Tuning an antibody Fv against a VOC family protein

The target is a VOC family protein from Actinomycetota: MPEQPATISYIELPATELKDTKSFYTAVFGWSWVDYGPNYAAFAGAGIDGGFNTEATPATPHESGAESSNGPFVLFAANDLGAMERKIRDAGGEIVSGPYAYPGGNRFHFRDPSGNILGVYKSG

The starting Fv, with each chain numbered sequentially, is: VH: QVQLVQSGAEVKKPGSSVKVSCKASGYIFRLFQIHWVRQAPGQGLEWMGVITIKNGKTDYNQRFKGRVTITADESTSTAYMELSSLRSEDTAVYYCARANTFSGDADYWGQGTLVTVSS VL: DIVMTQTPLSLSVTPGQPASISCRSSRSLVNSEGVTLLHWYLQKPGQSPQLLIYKVSMRDIGVPDRFSGSGSGTDFTLKISRVEAEDVGVYYCSQSLEYPITFGQGTKLEIK

Computed backbone of the complex, before any changes:
Amino acid sequence: MPEQPATISYIELPATELKDTKSFYTAVFGWSWVDYGPNYAAFAGAGIDGGFNTEATPATPHESGAESSNGPFVLFAANDLGAMERKIRDAGGEIVSGPYAYPGGNRFHFRDPSGNILGVYKSG
Amino acid sequence: QVQLVQSGAEVKKPGSSVKVSCKASGYIFRLFQIHWVRQAPGQGLEWMGVITIKNGKTDYNQRFKGRVTITADESTSTAYMELSSLRSEDTAVYYCARANTFSGDADYWGQGTLVTVSS
Amino acid sequence: DIVMTQTPLSLSVTPGQPASISCRSSRSLVNSEGVTLLHWYLQKPGQSPQLLIYKVSMRDIGVPDRFSGSGSGTDFTLKISRVEAEDVGVYYCSQSLEYPITFGQGTKLEIK
């Protein structure tokens, strides 16, 4: 078989503590987990494989919050941004910007328990 | 559904202590702060202190001069505020409030606990 | 301590008319990340305070869009585009930049 084009197949995010991270992402997105020792937890149910690593440092926004992040944003699709916003806040996350409109739909950005900045969008 | 349910009203004598409880439900308790705010009759809001649940760290309003102690029990999802050496001017409604640990905005408040200090 | 000063302290408004409440802080409320930590609460008669707007302009979920917040640095405004009977109560601004957390004196909104 010919070589297929490479695709994004795994995303790793930093975490300060696995227990809090798993609680947050389970409550907000319903993910399940596999632990690989005390410093790594892999998640499932996100549409792409990934994990959290306590030996990595969370990216810190330099300027006006989520849109000034120094790295790639992970964006989660949702059907109801208001409901997702409430879930994130009730799980201990912080809404750092939005919701606001853009050509692809509407989105907001949030900070998870480890300080990572991520987003939620609804396609328009 | 997020709820903060506080203990019932109390009548206390000057010089005694009161301990108000705040039972939290419907959210991940350890990922938030609990603040205590009081309101004397006909007056505004006065911040007393805070506990960050996950690490037990507290900060207090210095105007209470060490009379306030805030604690929490993760196993019961309950925060407590104890005010000692009560005076008549401590008569107030005492509220607990859940706050975001990053931004400190308080989005859910308990129903309030009236503490009356009278001789 | 950061002093929060509200004006007016009392406001009487005909239903359907706009209302505006000013809040001024004694120091900038911008943190090291560029976030402004100014919040607005409403205490309806006989009720606990409720969050209306956080971080200057972000409405809490369920807060009607006739409420809006604006401002920067030390000067902030809460506006109600069309006052309704349910808006009666005392409005407080608050800062969460530094402990102790401080509130404005409150602005009592009444219906004429």

All structures and outcomes here come from computational predictions of the binding interface, not from measurement.

The first mutant carries heavy L31N, in CDR-H1, and the model says it leaves the interface about as strong as before. The leucine rests against target D20, whereas the asparagine hydrogen-bonds to the backbone of target A91. Nearby, heavy Y27 comes to lie against target D90, and heavy K54 against target D20. The gains and the loss appear to cancel, so the starting Fv remains the best design so far.

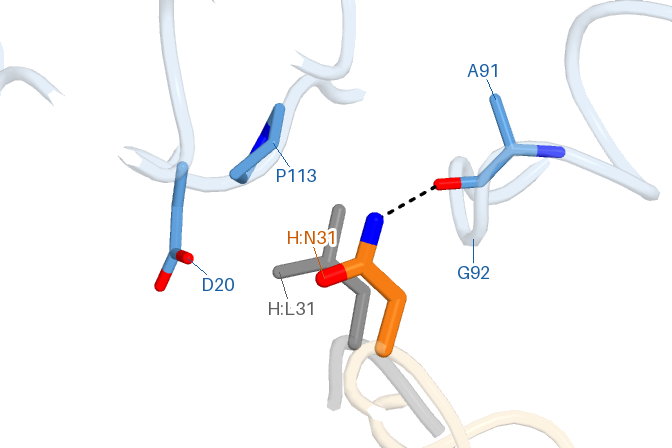
Heavy L31N near target D20, A91, G92 and P113, with the old side chain in gray, the new one in orange and target residues in blue. In every panel, a dashed line is a polar contact in that particular model; some don't hold up in repeat predictions, and the text doesn't count them.

With heavy K54H, in CDR-H2, the complex is predicted to bind far less tightly. The lysine forms a salt bridge with target D20, and the mutant cannot be placed reliably on the target. Histidine is shorter and mostly uncharged at neutral pH, so it probably cannot replace that bridge. The lysine stays.

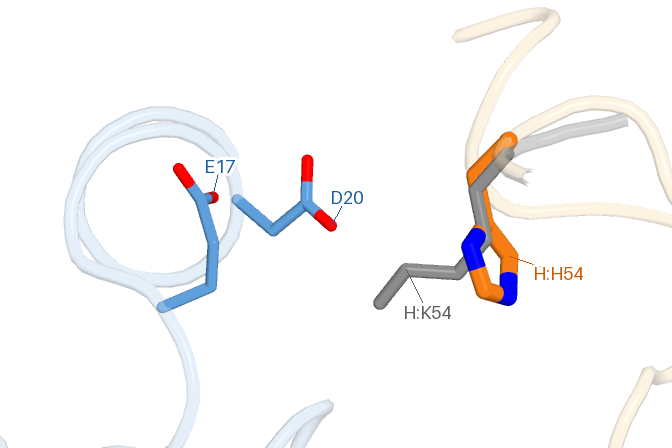
Heavy K54H with target E17 and D20.

Heavy R98I/N100I/S103W with light I61V is a probable impairment, and a large one. In CDR-H3, heavy R98 forms a salt bridge with target D90, heavy N100 hydrogen-bonds to the backbone of target G93, and heavy S103 grazes target E94. Light I61, in CDR-L2, lies against target E85 and R86. The mutant has no dependable binding arrangement. Isoleucine side chains can make neither polar bond, which is a plausible cause, but the substitutions cannot be judged separately. None is kept.

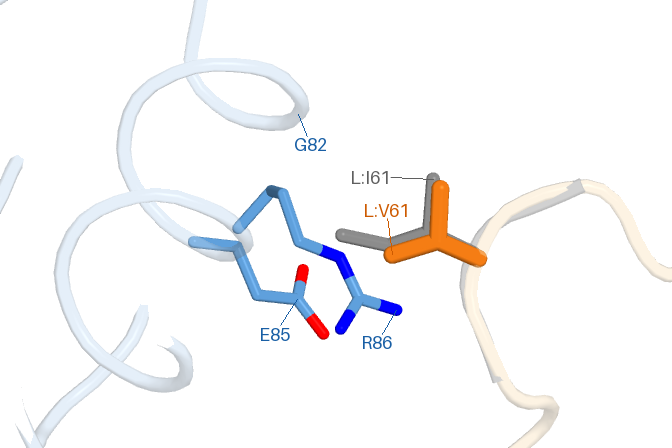
Light I61V, laid onto the earlier design's pose, with target G82, E85 and R86.

The model says heavy R30Y, in CDR-H1, strengthens the interface. The arginine forms salt bridges with target E17 and D20, but it also brings its positive charge close to target K19. The tyrosine leans against K19 and hydrogen-bonds to D20, which suggests that a neutral ring with a polar tip suits this patch of mixed charge better. Heavy I28 also gains a backbone-to-backbone hydrogen bond with target D90, although light E33 loses its salt bridge with target R111. This mutant becomes the best design so far.

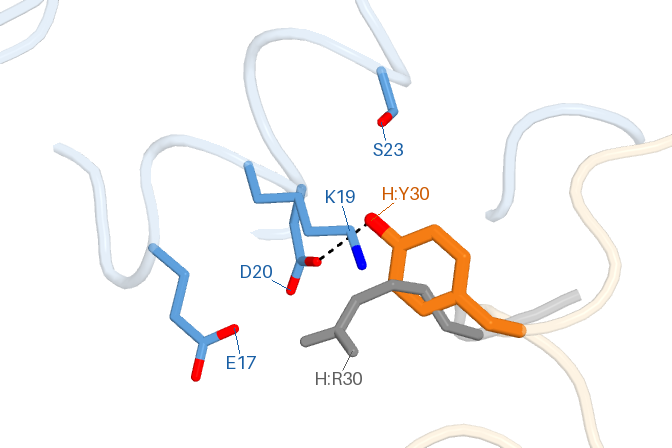
Heavy R30Y with target E17, K19, D20 and S23.

The next mutant returns to heavy L31N, now alongside heavy Y30, and the complex is predicted to bind far more tightly. The asparagine keeps the leucine's contact with target D20 and hydrogen-bonds to both target S23 and the backbone of target A91. Heavy Y30 shifts its hydrogen bond from target D20 to E17, and heavy I28 reaches target A27.

This same substitution made little difference next to heavy R30, where it lacked the D20 contact and the S23 bond. The tyrosine may let the loop settle where the amide can reach more partners. A neutral substitution can therefore be worth retesting once a neighbor changes. Heavy R30Y/L31N is now the best design so far.

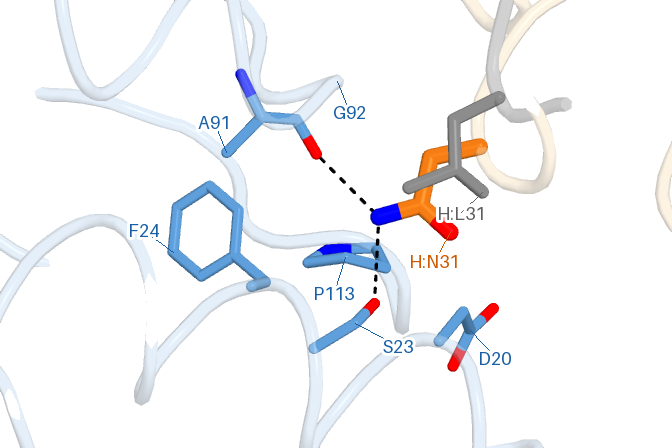
Heavy L31N with target D20, S23, F24, A91, G92 and P113.

Light I61L is a probable wash in the prediction. The isoleucine touches target R86, and the leucine touches both R86 and E85, while light M58 loses its contact with target I95. These similarly sized hydrophobic side chains seem to serve equally well here, and the substitution is not carried forward.

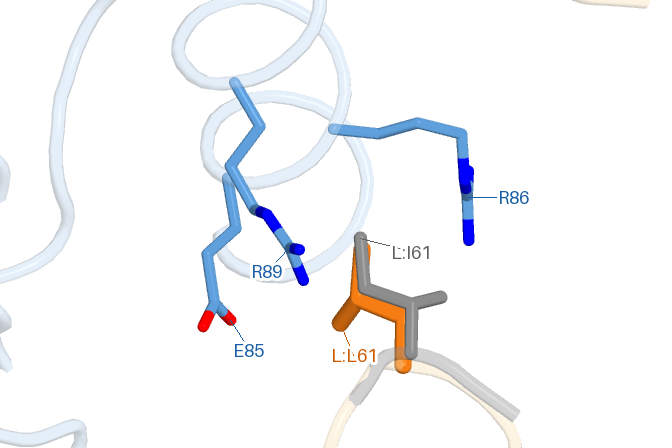
Light I61L with target E85, R86 and R89.

The model says heavy K54Y greatly weakens the interface. The lysine lies along target D20 and forms a salt bridge with it, whereas the tyrosine only brushes target E17. Together with the histidine result, this suggests that the position needs a long, positively charged side chain to meet D20. The lysine stays.

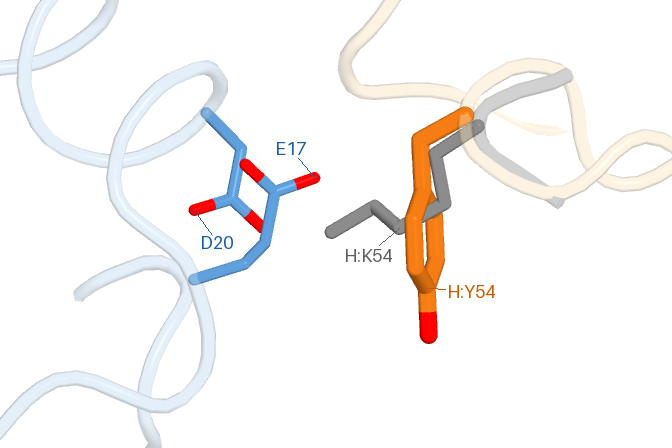
Heavy K54Y with target E17 and D20.

With heavy Y30Q/N100L and light Y54E/M58V, the complex is expected to bind far less tightly, and its arrangement is too uncertain to read new contacts from. The mutant gives up the heavy Y30 ring against target E17, K19 and D20, and the heavy N100 amide that bonds to target G93. It also replaces light Y54, a framework residue resting on target R89, and shortens light M58, which reaches target I95. Any of these could contribute, and all are discarded.

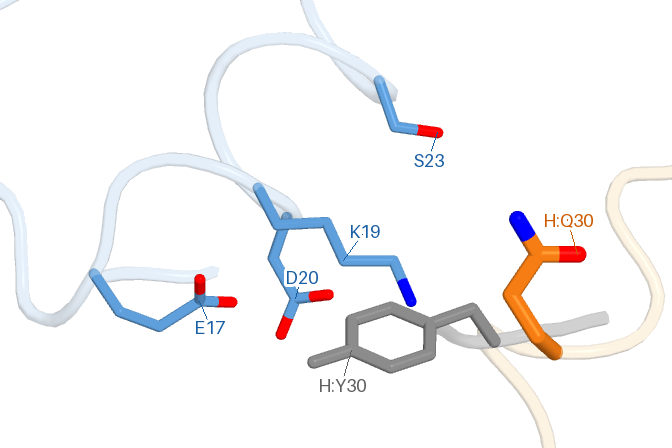
Heavy Y30Q with target E17, K19, D20 and S23.

Heavy I28E, in CDR-H1, is computed to be a probable wash. Like the isoleucine, the glutamate touches target A27 and A91 and keeps the backbone bond to target D90. It adds a hydrogen bond to target S23, but heavy N31 loses its own bond to S23 and gains one to the backbone of target D20. The serine has in effect changed partners, which may be why nothing is gained. The isoleucine stays.

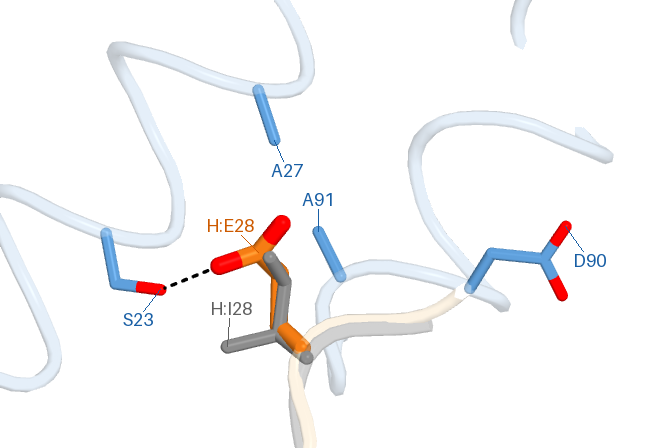
Heavy I28E with target S23, A27, D90 and A91.

The model says heavy F32R, also in CDR-H1, weakens the interface sharply. The phenylalanine covers target D90, A91 and G92. The arginine keeps only the G92 contact and hydrogen-bonds to the backbone of target R89, while heavy F102 loses touch with target G115. The new bond probably cannot pay for placing a positive charge in a largely nonpolar contact near R89. The substitution is dropped.

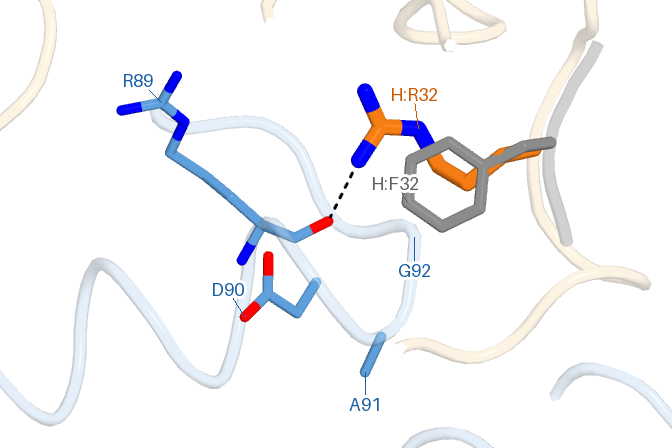
Heavy F32R with target R89, D90, A91 and G92.

With heavy I28D/Y30R/F102R and light E33D, the complex is predicted to bind far less tightly. Heavy D28 loses the isoleucine's contacts with target A27 and A91 and the backbone bond to target D90. Heavy R30 pairs with target D20 but again sits close to target K19, and heavy N31 loses its bond to target S23.

In CDR-H3, heavy F102 spreads over target E94, R111, D112, P113 and G115. The arginine covers less of this surface, and its salt bridge to E94 comes with a like charge nearby at R111. In CDR-L1, light E33 bridges to target R111 in the best design so far, and the shorter aspartate does not. The loss is probably shared among these substitutions, and none is kept.

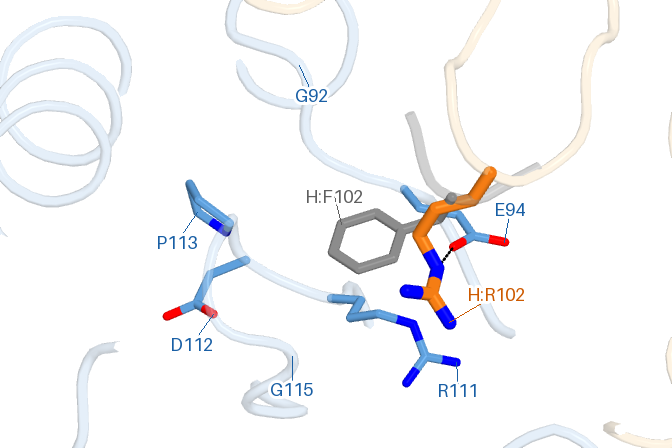
Heavy F102R with target G92, E94, R111, D112, P113 and G115.

Heavy N31D is a probable impairment of large size, with no reliable placement predicted. The asparagine touches target D20 and hydrogen-bonds to target S23 and the A91 backbone. Aspartate has nearly the same shape, but it cannot donate a hydrogen bond to a backbone carbonyl, and it would put a negative charge beside D20. Either could explain the result, and the asparagine stays.

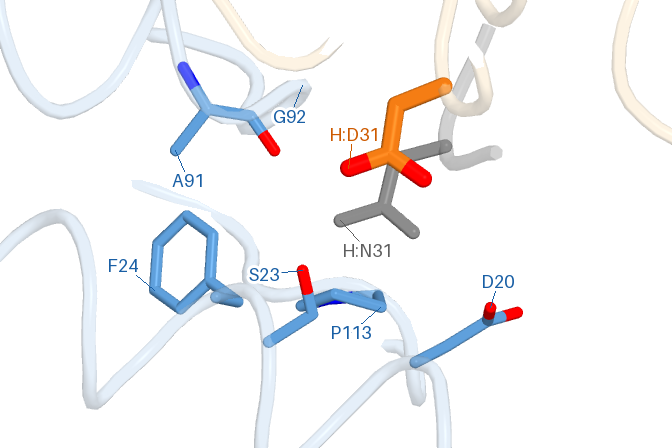
Heavy N31D with target D20, S23, F24, A91, G92 and P113.

The model says heavy F32L/T101P with light V30L/V35T strengthens the interface. Heavy L32 touches only target G92, covering less than the phenylalanine did. Heavy P101 just skims G92, where the threonine had no steady contact, and the light-chain positions in CDR-L1 make no lasting target contact before or after. Heavy N31 gains a contact with target A91 and a hydrogen bond to the backbone of target D20.

These contacts do not fully explain the gain. The proline may stiffen CDR-H3, or the leucine may give heavy N31 room, but no substitution is isolated. The whole set enters the best design so far.

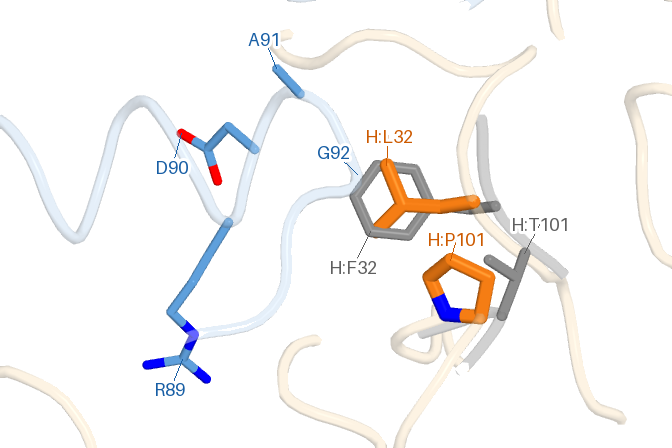
Heavy F32L/T101P with target R89, D90, A91 and G92.

With heavy D107N, in CDR-H3, the complex is expected to bind far less tightly, and no trustworthy arrangement emerges. The aspartate forms a salt bridge with target R89. Asparagine keeps the size and removes the charge, so the charge seems to matter even though heavy D105 and light D60 also pair with R89. The aspartate stays.

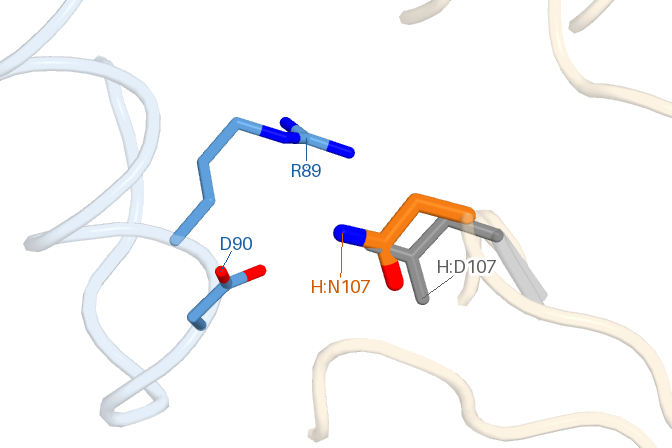
Heavy D107N with target R89 and D90.

The best design overall carries heavy R30Y/L31N/F32L/T101P and light V30L/V35T. Its interface is modelled with confidence, and it is predicted to bind far more tightly than the starting Fv.

Its sequence is: VH: QVQLVQSGAEVKKPGSSVKVSCKASGYIFYNLQIHWVRQAPGQGLEWMGVITIKNGKTDYNQRFKGRVTITADESTSTAYMELSSLRSEDTAVYYCARANPFSGDADYWGQGTLVTVSS VL: DIVMTQTPLSLSVTPGQPASISCRSSRSLLNSEGTTLLHWYLQKPGQSPQLLIYKVSMRDIGVPDRFSGSGSGTDFTLKISRVEAEDVGVYYCSQSLEYPITFGQGTKLEIK

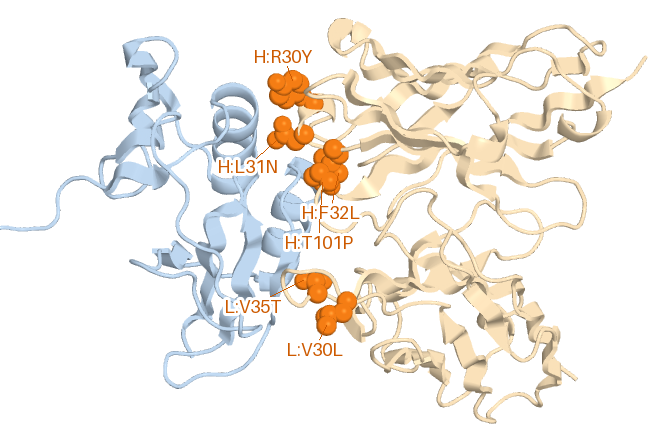
The final complex, with the target in pale blue, the Fv in pale orange and side chains that differ from the start as orange spheres.

For this target, the predictions favor neutral, hydrogen-bonding side chains along the patch formed by target E17, K19, D20 and S23, specifically tyrosine at heavy 30 together with asparagine at heavy 31. They favor a nonpolar residue at heavy 32 over target G92, and they tolerate glutamate at heavy 28 and leucine at light 61. Opposite charges are best kept at heavy K54 for target D20 and at heavy D107 for target R89.

Heavy R98, N100 and F102 and light E33, Y54 and M58 also carry the modelled interface, although they are changed only in groups. Heavy D105 and light K55 and D60 supply further salt bridges that remain untested. The predictions argue against a ring in place of heavy K54, a neutral residue at heavy 107, and a new charge where a like one is close by, as with arginine at heavy 30 or 32 and aspartate at heavy 31.